Q: The target is a methylamine utilization protein from Rhodanobacteraceae: MFVRRMAQALAWGVVSMATQAATHADGGDIAGHVELAANPGQTLATGEVTDTVVYFVPAAGAPRLHPGAYTVNSVDMDFRPGAMVVPAGSKIRFANLDQVLHNVYSSTPGSVFDYQFQKVGDVVERRFTTPGPVLVSCNVHHFMEFDLLVLPTPYASSVGADGSFTLRHVPSGPGTLYFWNPRTQIRTQAVTAHGQNVTQRLVAIKPRVTTELHLGAGS

The starting minibinder has 67 residues: MENKDLSKEEKENVLASFKAFARAKPPSKEEIEKMIAQRRAKVENPKLNEDKREVYRAMIEYLESLL

Structure prediction before any mutation:
Amino acid sequence: MFVRRMAQALAWGVVSMATQAATHADGGDIAGHVELAANPGQTLATGEVTDTVVYFVPAAGAPRLHPGAYTVNSVDMDFRPGAMVVPAGSKIRFANLDQVLHNVYSSTPGSVFDYQFQKVGDVVERRFTTPGPVLVSCNVHHFMEFDLLVLPTPYASSVGADGSFTLRHVPSGPGTLYFWNPRTQIRTQAVTAHGQNVTQRLVAIKPRVTTELHLGAGS
Amino acid sequence: MENKDLSKEEKENVLASFKAFARAKPPSKEEIEKMIAQRRAKVENPKLNEDKREVYRAMIEYLESLL
Repeated sequence: MFVRRMAQALAWGVVSMATQAATHADGGDIAGHVELAANPGQTLATGEVTDTVVYFVPAAGAPRLHPGAYTVNSVDMDFRPGAMVVPAGSKIRFANLDQVLHNVYSSTPGSVFDYQFQKVGDVVERRFTTPGPVLVSCNVHHFMEFDLLVLPTPYASSVGADGSFTLRHVPSGPGTLYFWNPRTQIRTQAVTAHGQNVTQRLVAIKPRVTTELHLGAGS
Repeated sequence: MENKDLSKEEKENVLASFKAFARAKPPSKEEIEKMIAQRRAKVENPKLNEDKREVYRAMIEYLESLL
């Protein structure tokens, strides 16, 4: 009896394989873990991985976004916040609150602009539509930088203090996972979404900044 | 707000602030060379007005003095 039950279990194992294939066609959550590491000369604060965003861009479709209006201030010789994540189509006001002239420019492809010397009290506004990381800088103060991430998708989440994340209700099928922290280069991972777990490592190559996450509607 | 003119005081303010910041946070030789190249592109841009190009030229002169 025991030997026959083992043989029947192997036959049912083949049926189980077919059942797993059907489950892969269903949409679901993408969950996983992000490790944030530091290059030599960089330090990490406890729980700093929470500045990280994970997002999924389906290969097909144009998901609805909820763009907003936000402010970045030039104050104390810096941009504040030092980093921001916004849905594509969002507007950002750049206000000079210092008592010196500043500049707001970017050479990032798809978001090339230069507002020249921004006088004390001046405000300039820009809508950001091209997805991905944008580096905004000042031509007057050479280490003055603002890191922006323009999200093309509502399938996005911040990362928990333990490195965990969950993207909820992700449509099944092919697409790309993106992993971004303002201290790191963006990392990507081609996937076929089917309710799986993934892991990614990001490496901090520059100092931490204050970060604002505006992921939009829908989690 | 594109090519607003700069007063003499504003040009002096920008340049003084640029120099003060560079002294406080000294750039490396490689960073200086990159900063010069970026500002040279501004100097060569005919769409910028002359008072802005003048400031970028003065920044380049200062950066070259650090090499």

Where does it sit?

A: All structures and outcomes here are computed predictions, not assay results. The binder lies against target loops, with its Leu6, Val14, Val55, Tyr56 and Met59 around the target's Phe117, and its Phe21 against the target's Met77, His141, His142 and Phe143. Changes are always to the binder, each made on the incumbent, the best design so far.

Q: What happens with histidine in place of Gln38?

A: Computed binding goes up, and this design becomes the incumbent. The glutamine, in helix 2, only grazes the target's Tyr105. Histidine rests against it and hydrogen-bonds to the target's Asn139, so a polar ring seems to suit both neighbors.

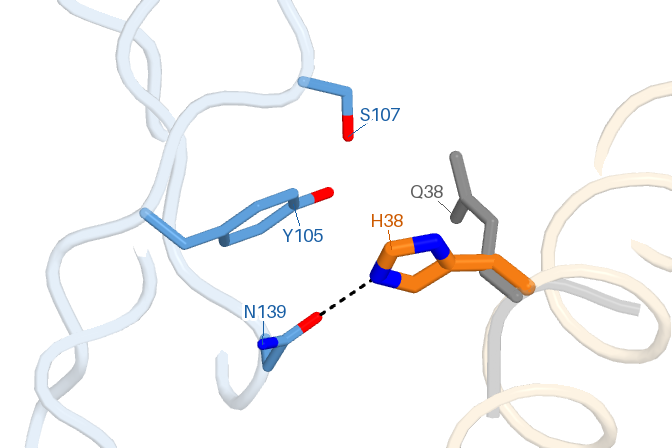
Histidine (orange) in place of Gln38 (gray), with the target's Tyr105, Ser107 and Asn139 in blue. These views use one predicted model apiece and draw its polar contacts as dashes; the text follows the consensus of the predictions, so the two can differ.

Q: And asparagine in place of Asp5, with glycine in place of Ser17?

A: The design ranks far lower, with no reliable placement on the target. In the incumbent, the loop backbone at Asp5 hydrogen-bonds to the target's Lys119, and Ser17 to the target's His141. Glycine removes the hydroxyl and may loosen helix 1, though either change could be responsible.

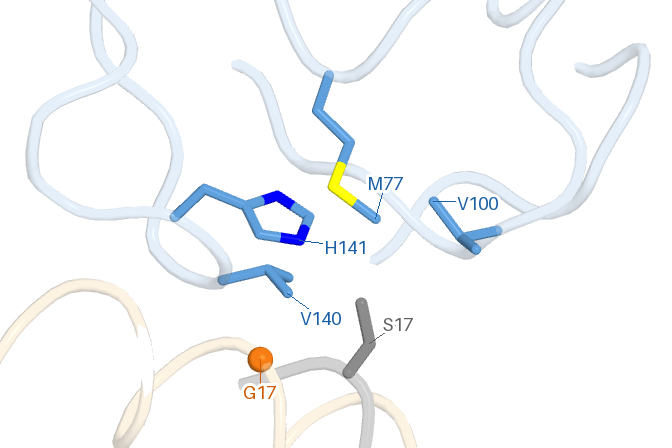
Glycine in place of Ser17, with the target's Val100, Val140 and His141.

Q: What about arginine in place of Lys4 and alanine in place of Leu6?

A: The calculation strongly disfavors the pair and settles on no clear pose. Of these loop residues, Lys4 has no stable partner in the incumbent, while Leu6 lies against the target's Phe117. Alanine may be too short to cover that ring.

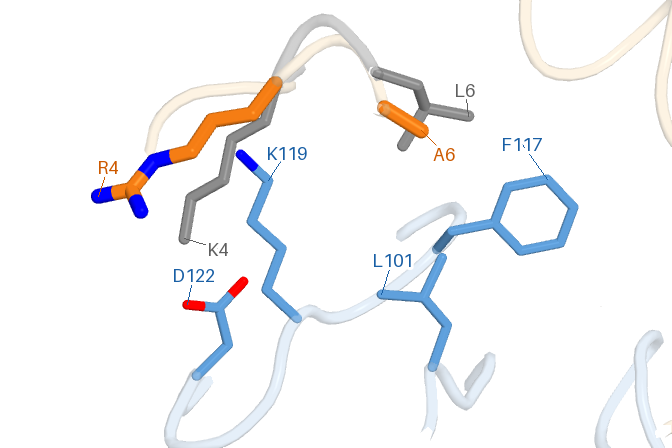
Arginine in place of Lys4 and alanine in place of Leu6, with the target's Phe117, Lys119 and Asp122.

Q: How does histidine in place of Tyr56 fare?

A: It is predicted to diminish binding. From helix 3, tyrosine touches the target's Phe117 and Asn139. Histidine keeps only the Phe117 contact, probably because its smaller ring cannot span both.

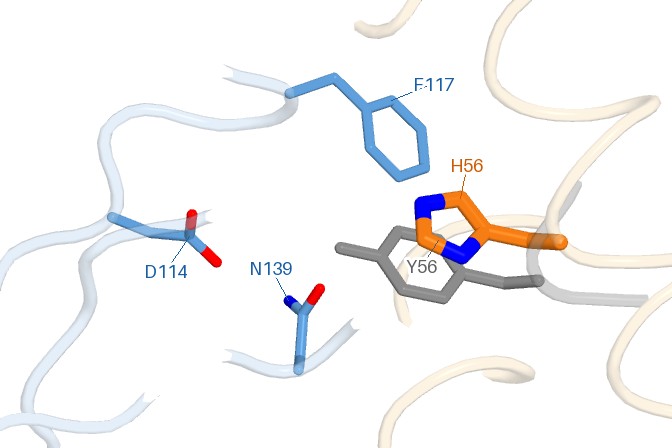
Histidine in place of Tyr56, with the target's Asp114, Phe117 and Asn139.

Q: And phenylalanine in place of Leu6, with aspartate in place of Phe18?

A: Computed binding goes down sharply, and the pose is uncertain. Phe18, in helix 1, covers the target's Val140, a nonpolar spot where burying a charge would likely be costly. A ring at position 6 might also crowd the target's Phe117.

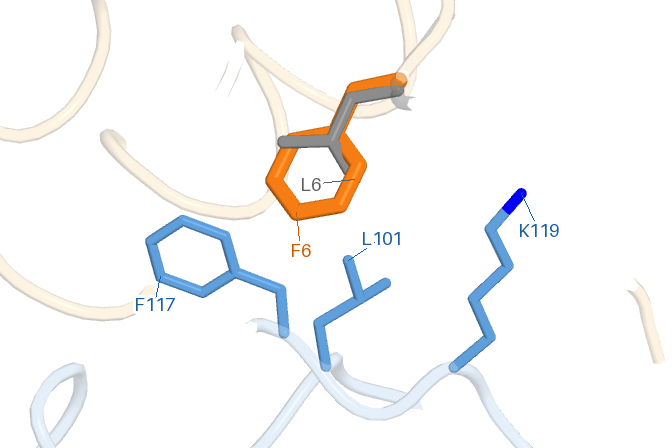
Phenylalanine in place of Leu6, laid onto the earlier pose, with the target's Leu101, Phe117 and Lys119.

Q: What of leucine in place of Phe18 and histidine in place of Met59?

A: This is expected to be a much weaker binder, with no dependable pose. Leucine offers the target's Val140 less surface, and histidine brings polarity to helix 3 where methionine meets the target's Phe117. Either could undermine the hydrophobic fit.

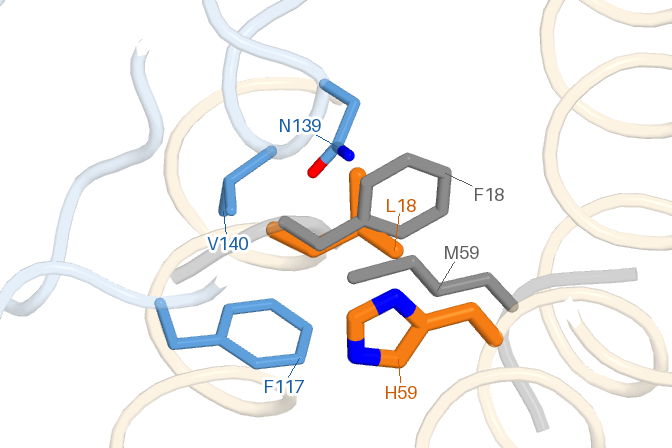
Leucine in place of Phe18 and histidine in place of Met59, with the target's Phe117 and Val140.

Q: Suppose asparagine in place of Asp5 comes with phenylalanine in place of Lys42?

A: That ranks lower. Asn5 keeps the backbone hydrogen bond to the target's Lys119. In helix 2, Phe42 touches the target's Asp114 and Asn139 but cannot form lysine's salt bridge to Asp114, a plausible source of the loss.

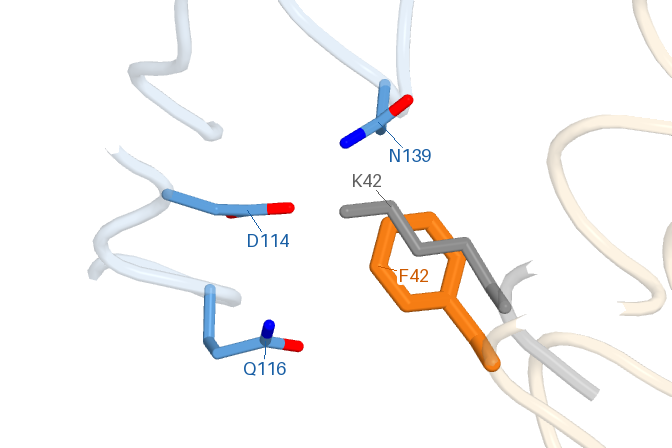
Phenylalanine in place of Lys42, with the target's Asp114, Gln116 and Asn139.

Q: What does tyrosine in place of Arg39 do?

A: On its own, it is predicted to diminish binding greatly. Arginine reaches from helix 2 to hydrogen-bond with the backbone of the target's Asn139. With tyrosine no convincing pose emerges, perhaps because a rigid, neutral ring cannot reproduce that bond.

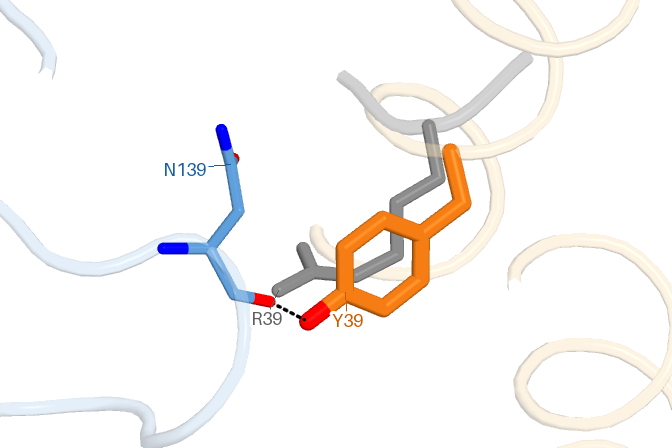
Tyrosine in place of Arg39, with the target's Asn139.

Q: And glutamine in place of Asn13, with phenylalanine in place of Lys25?

A: The pair is favored by the calculation and joins His38 in the incumbent. Asn13, in helix 1, has no consistent contact, whereas the longer glutamine touches the target's Val100 and hydrogen-bonds to its Leu101 backbone. Loop residue Phe25 keeps lysine's contact with the target's Phe143 and adds a backbone hydrogen bond to its His142. The binder's Phe21 also regains contact with Phe143. Either change could account for the gain.

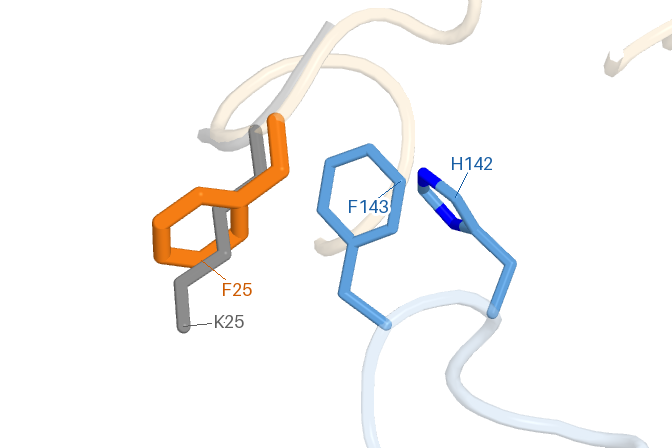
Phenylalanine in place of Lys25, with the target's His142 and Phe143.

Q: How about serine in place of His38 and histidine in place of Lys42?

A: Computed binding goes down. Serine loses the contacts with the target's Tyr105 and Asn139, while His42 trades the salt bridge to the target's Asp114 for packing and a hydrogen bond. New packing of the binder's Arg39 against Asn139 apparently does not compensate.

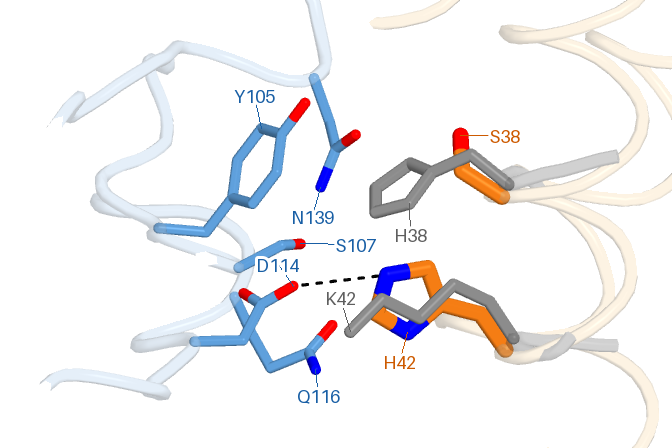
Serine in place of His38 and histidine in place of Lys42, with the target's Tyr105, Asp114 and Asn139.

Q: And glutamate in place of Gln13, with tyrosine in place of Arg39?

A: The design ranks far lower and cannot be placed with confidence. Tyr39 is already strongly disfavored alone, so this says little about putting a charge beside the target's Val100 and Leu101.

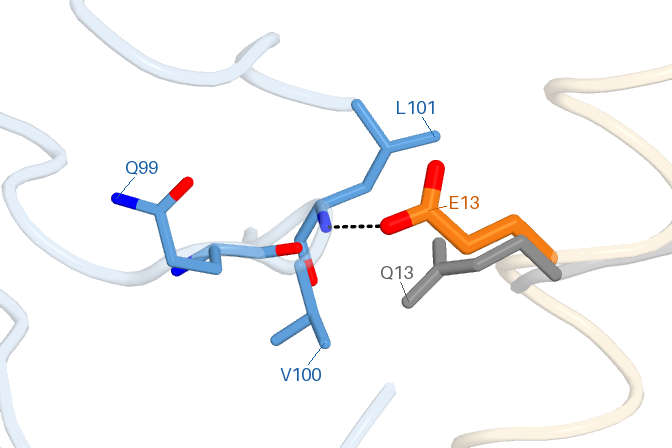
Glutamate in place of Gln13, with the target's Gln99, Val100 and Leu101.

Q: What follows from alanine in place of Glu10 and tyrosine in place of Phe25?

A: A far weaker binder is expected, its pose unresolved. Glu10, in helix 1, lies against the target's Leu101 and forms a salt bridge with its Lys119, which alanine cannot do. The added hydroxyl near the target's Phe143 may also matter.

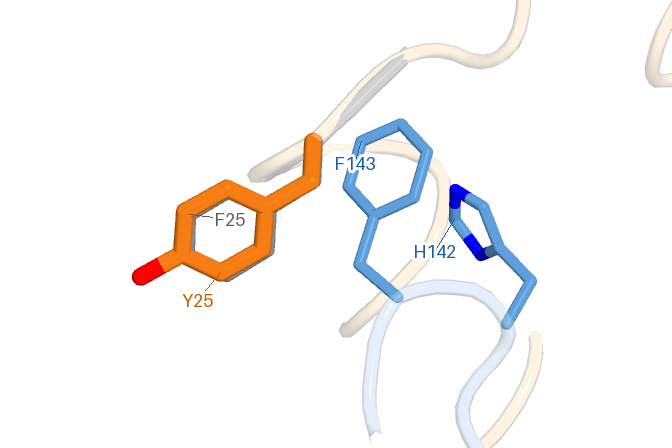
Tyrosine in place of Phe25, laid onto the earlier pose, with the target's His142 and Phe143.

Q: And tyrosine in place of Asp5, with serine in place of Ala22?

A: Computed binding goes down steeply. Tyr5 keeps the backbone hydrogen bond to the target's Lys119, and position 22, in helix 1, still only brushes the target's His142. The contacts do not explain the drop.

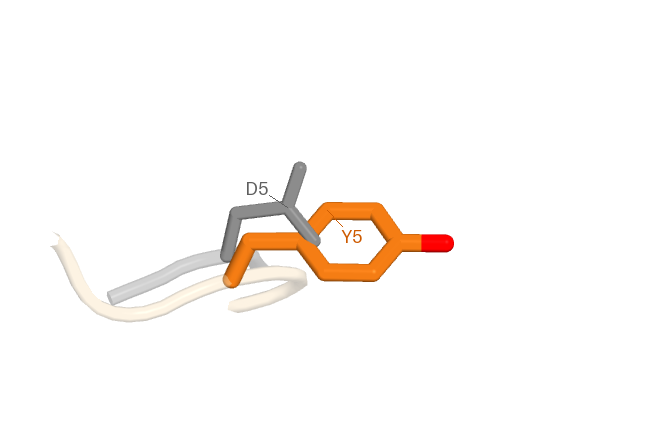
Tyrosine in place of Asp5, with no target residue close enough to draw.

Q: What about glutamate in place of Asp5 and glutamine in place of Glu10?

A: The pair is heavily disfavored by the calculation. The target's Lys119 loses both its hydrogen bond to position 5 and its salt bridge to position 10, though Gln10 still touches it. Gln10 also leaves the target's Leu101, and the binder's Gln13 loses its contacts, suggesting that the grip on Lys119 helps position helix 1.

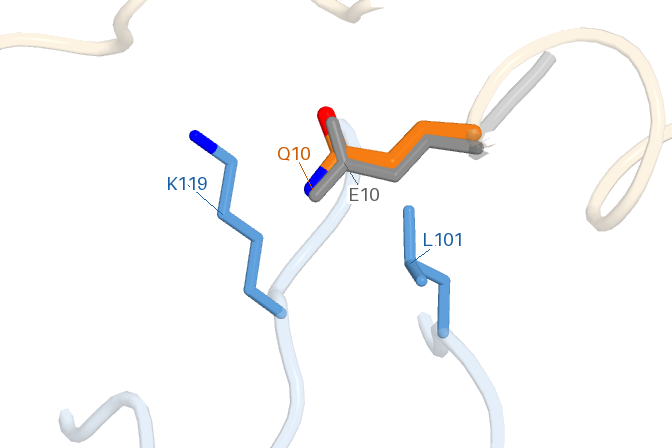
Glutamine in place of Glu10, with the target's Leu101 and Lys119.

Q: And valine in place of Ala22, with asparagine in place of Lys52?

A: Together they are predicted to boost binding, and both enter the incumbent. Val22, like alanine, only skims the target's His142. Asn52, in helix 3, keeps the contacts with the target's Gln116 and Phe117 and adds a hydrogen bond to the Phe117 backbone, which may suit a short amide. Elsewhere, the binder's Lys4 engages the target's Tyr115 backbone and Gln116, His38 gains a hydrogen bond to the target's Tyr105, and the binder's Pro27 leaves His142. Neither change can be credited alone.

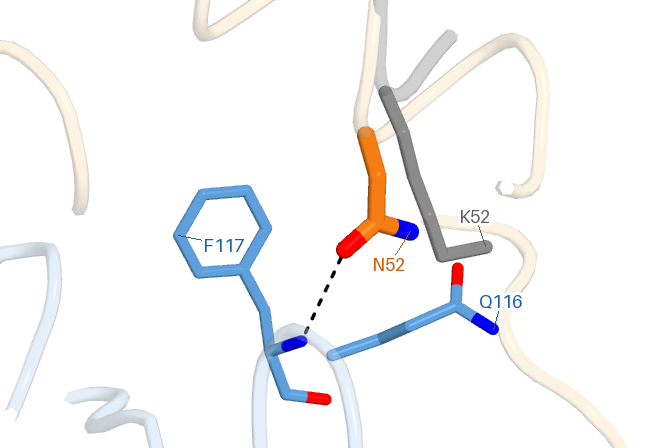
Asparagine in place of Lys52, with the target's Gln116 and Phe117.

Q: How do threonine in place of Lys4 and histidine in place of Val22 fare?

A: The design ranks lower. Position 4 shifts from the target's Tyr115 and Gln116 to its Phe117 and Lys119, while His22 meets the target's His141 and His142, bonding to the latter's backbone. The binder's Glu2 and Tyr56 gain contacts too. However, its Phe21 and Phe25 let go of His142, and His38 loses the bond to Tyr105, so the new contacts may displace better ones.

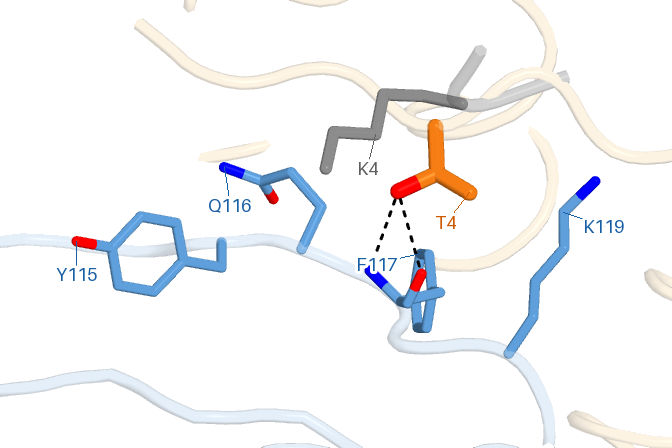
Threonine in place of Lys4, with the target's Tyr115, Gln116, Phe117 and Lys119.

Q: And asparagine in place of Leu6, with leucine in place of Phe21?

A: This is expected to be a weaker binder. Asn6 still touches the target's Phe117, but with a polar side chain, and Leu21, in helix 1, no longer reaches the target's Met77. The binder's Met59 leaves Phe117 and Lys4 loses its hydrogen bond, although Leu48 picks up the target's Asp114. Thinner hydrophobic packing is a likely cause.

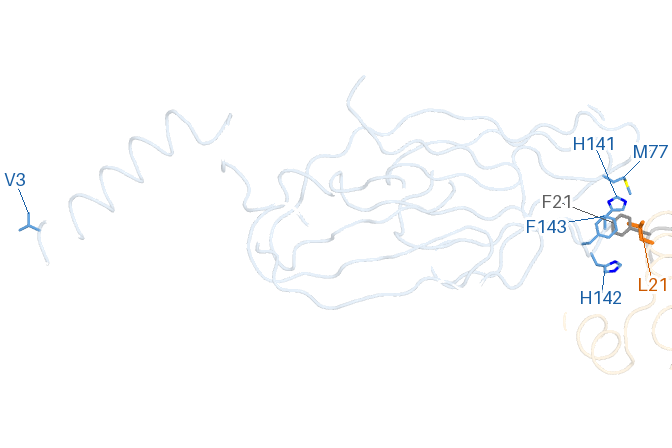
Leucine in place of Phe21, with the target's Met77, His141, His142 and Phe143.

Q: Which design is best overall?

A: The one with glutamine in place of Asn13, valine in place of Ala22, phenylalanine in place of Lys25, histidine in place of Gln38 and asparagine in place of Lys52. It ranks far higher than the start, with a confidently predicted interface: MENKDLSKEEKEQVLASFKAFVRAFPPSKEEIEKMIAHRRAKVENPKLNEDNREVYRAMIEYLESLL

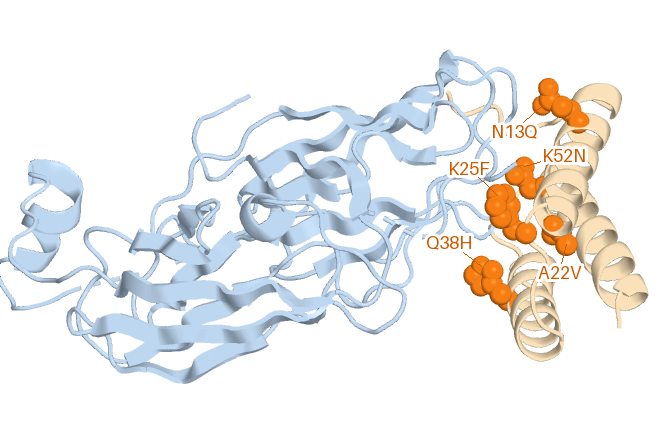
The whole final complex, with the target pale blue, the binder pale orange and the changed side chains as orange spheres.

Q: What does this target want from a binder?

A: The predictions favor substantial hydrophobic side chains: Leu6, Tyr56 and Met59 around the target's Phe117, Phe18 on its Val140, and Phe21 and Phe25 by its Phe143. They favor complementary charges, with Glu10 facing the target's Lys119 and Lys42 its Asp114, and polar groups that reach the target's backbone, as Gln13, Arg39 and Asn52 do. His38 supplies a hydrogen-bonding ring beside the target's Tyr105 and Asn139.

The evidence is cleanest for His38, Arg39 and Tyr56, since the other changes come in pairs. The predictions argue against shrinking the hydrophobic residues or making them polar, removing the salt bridges, putting tyrosine at position 39, or adding contacts at the expense of established ones.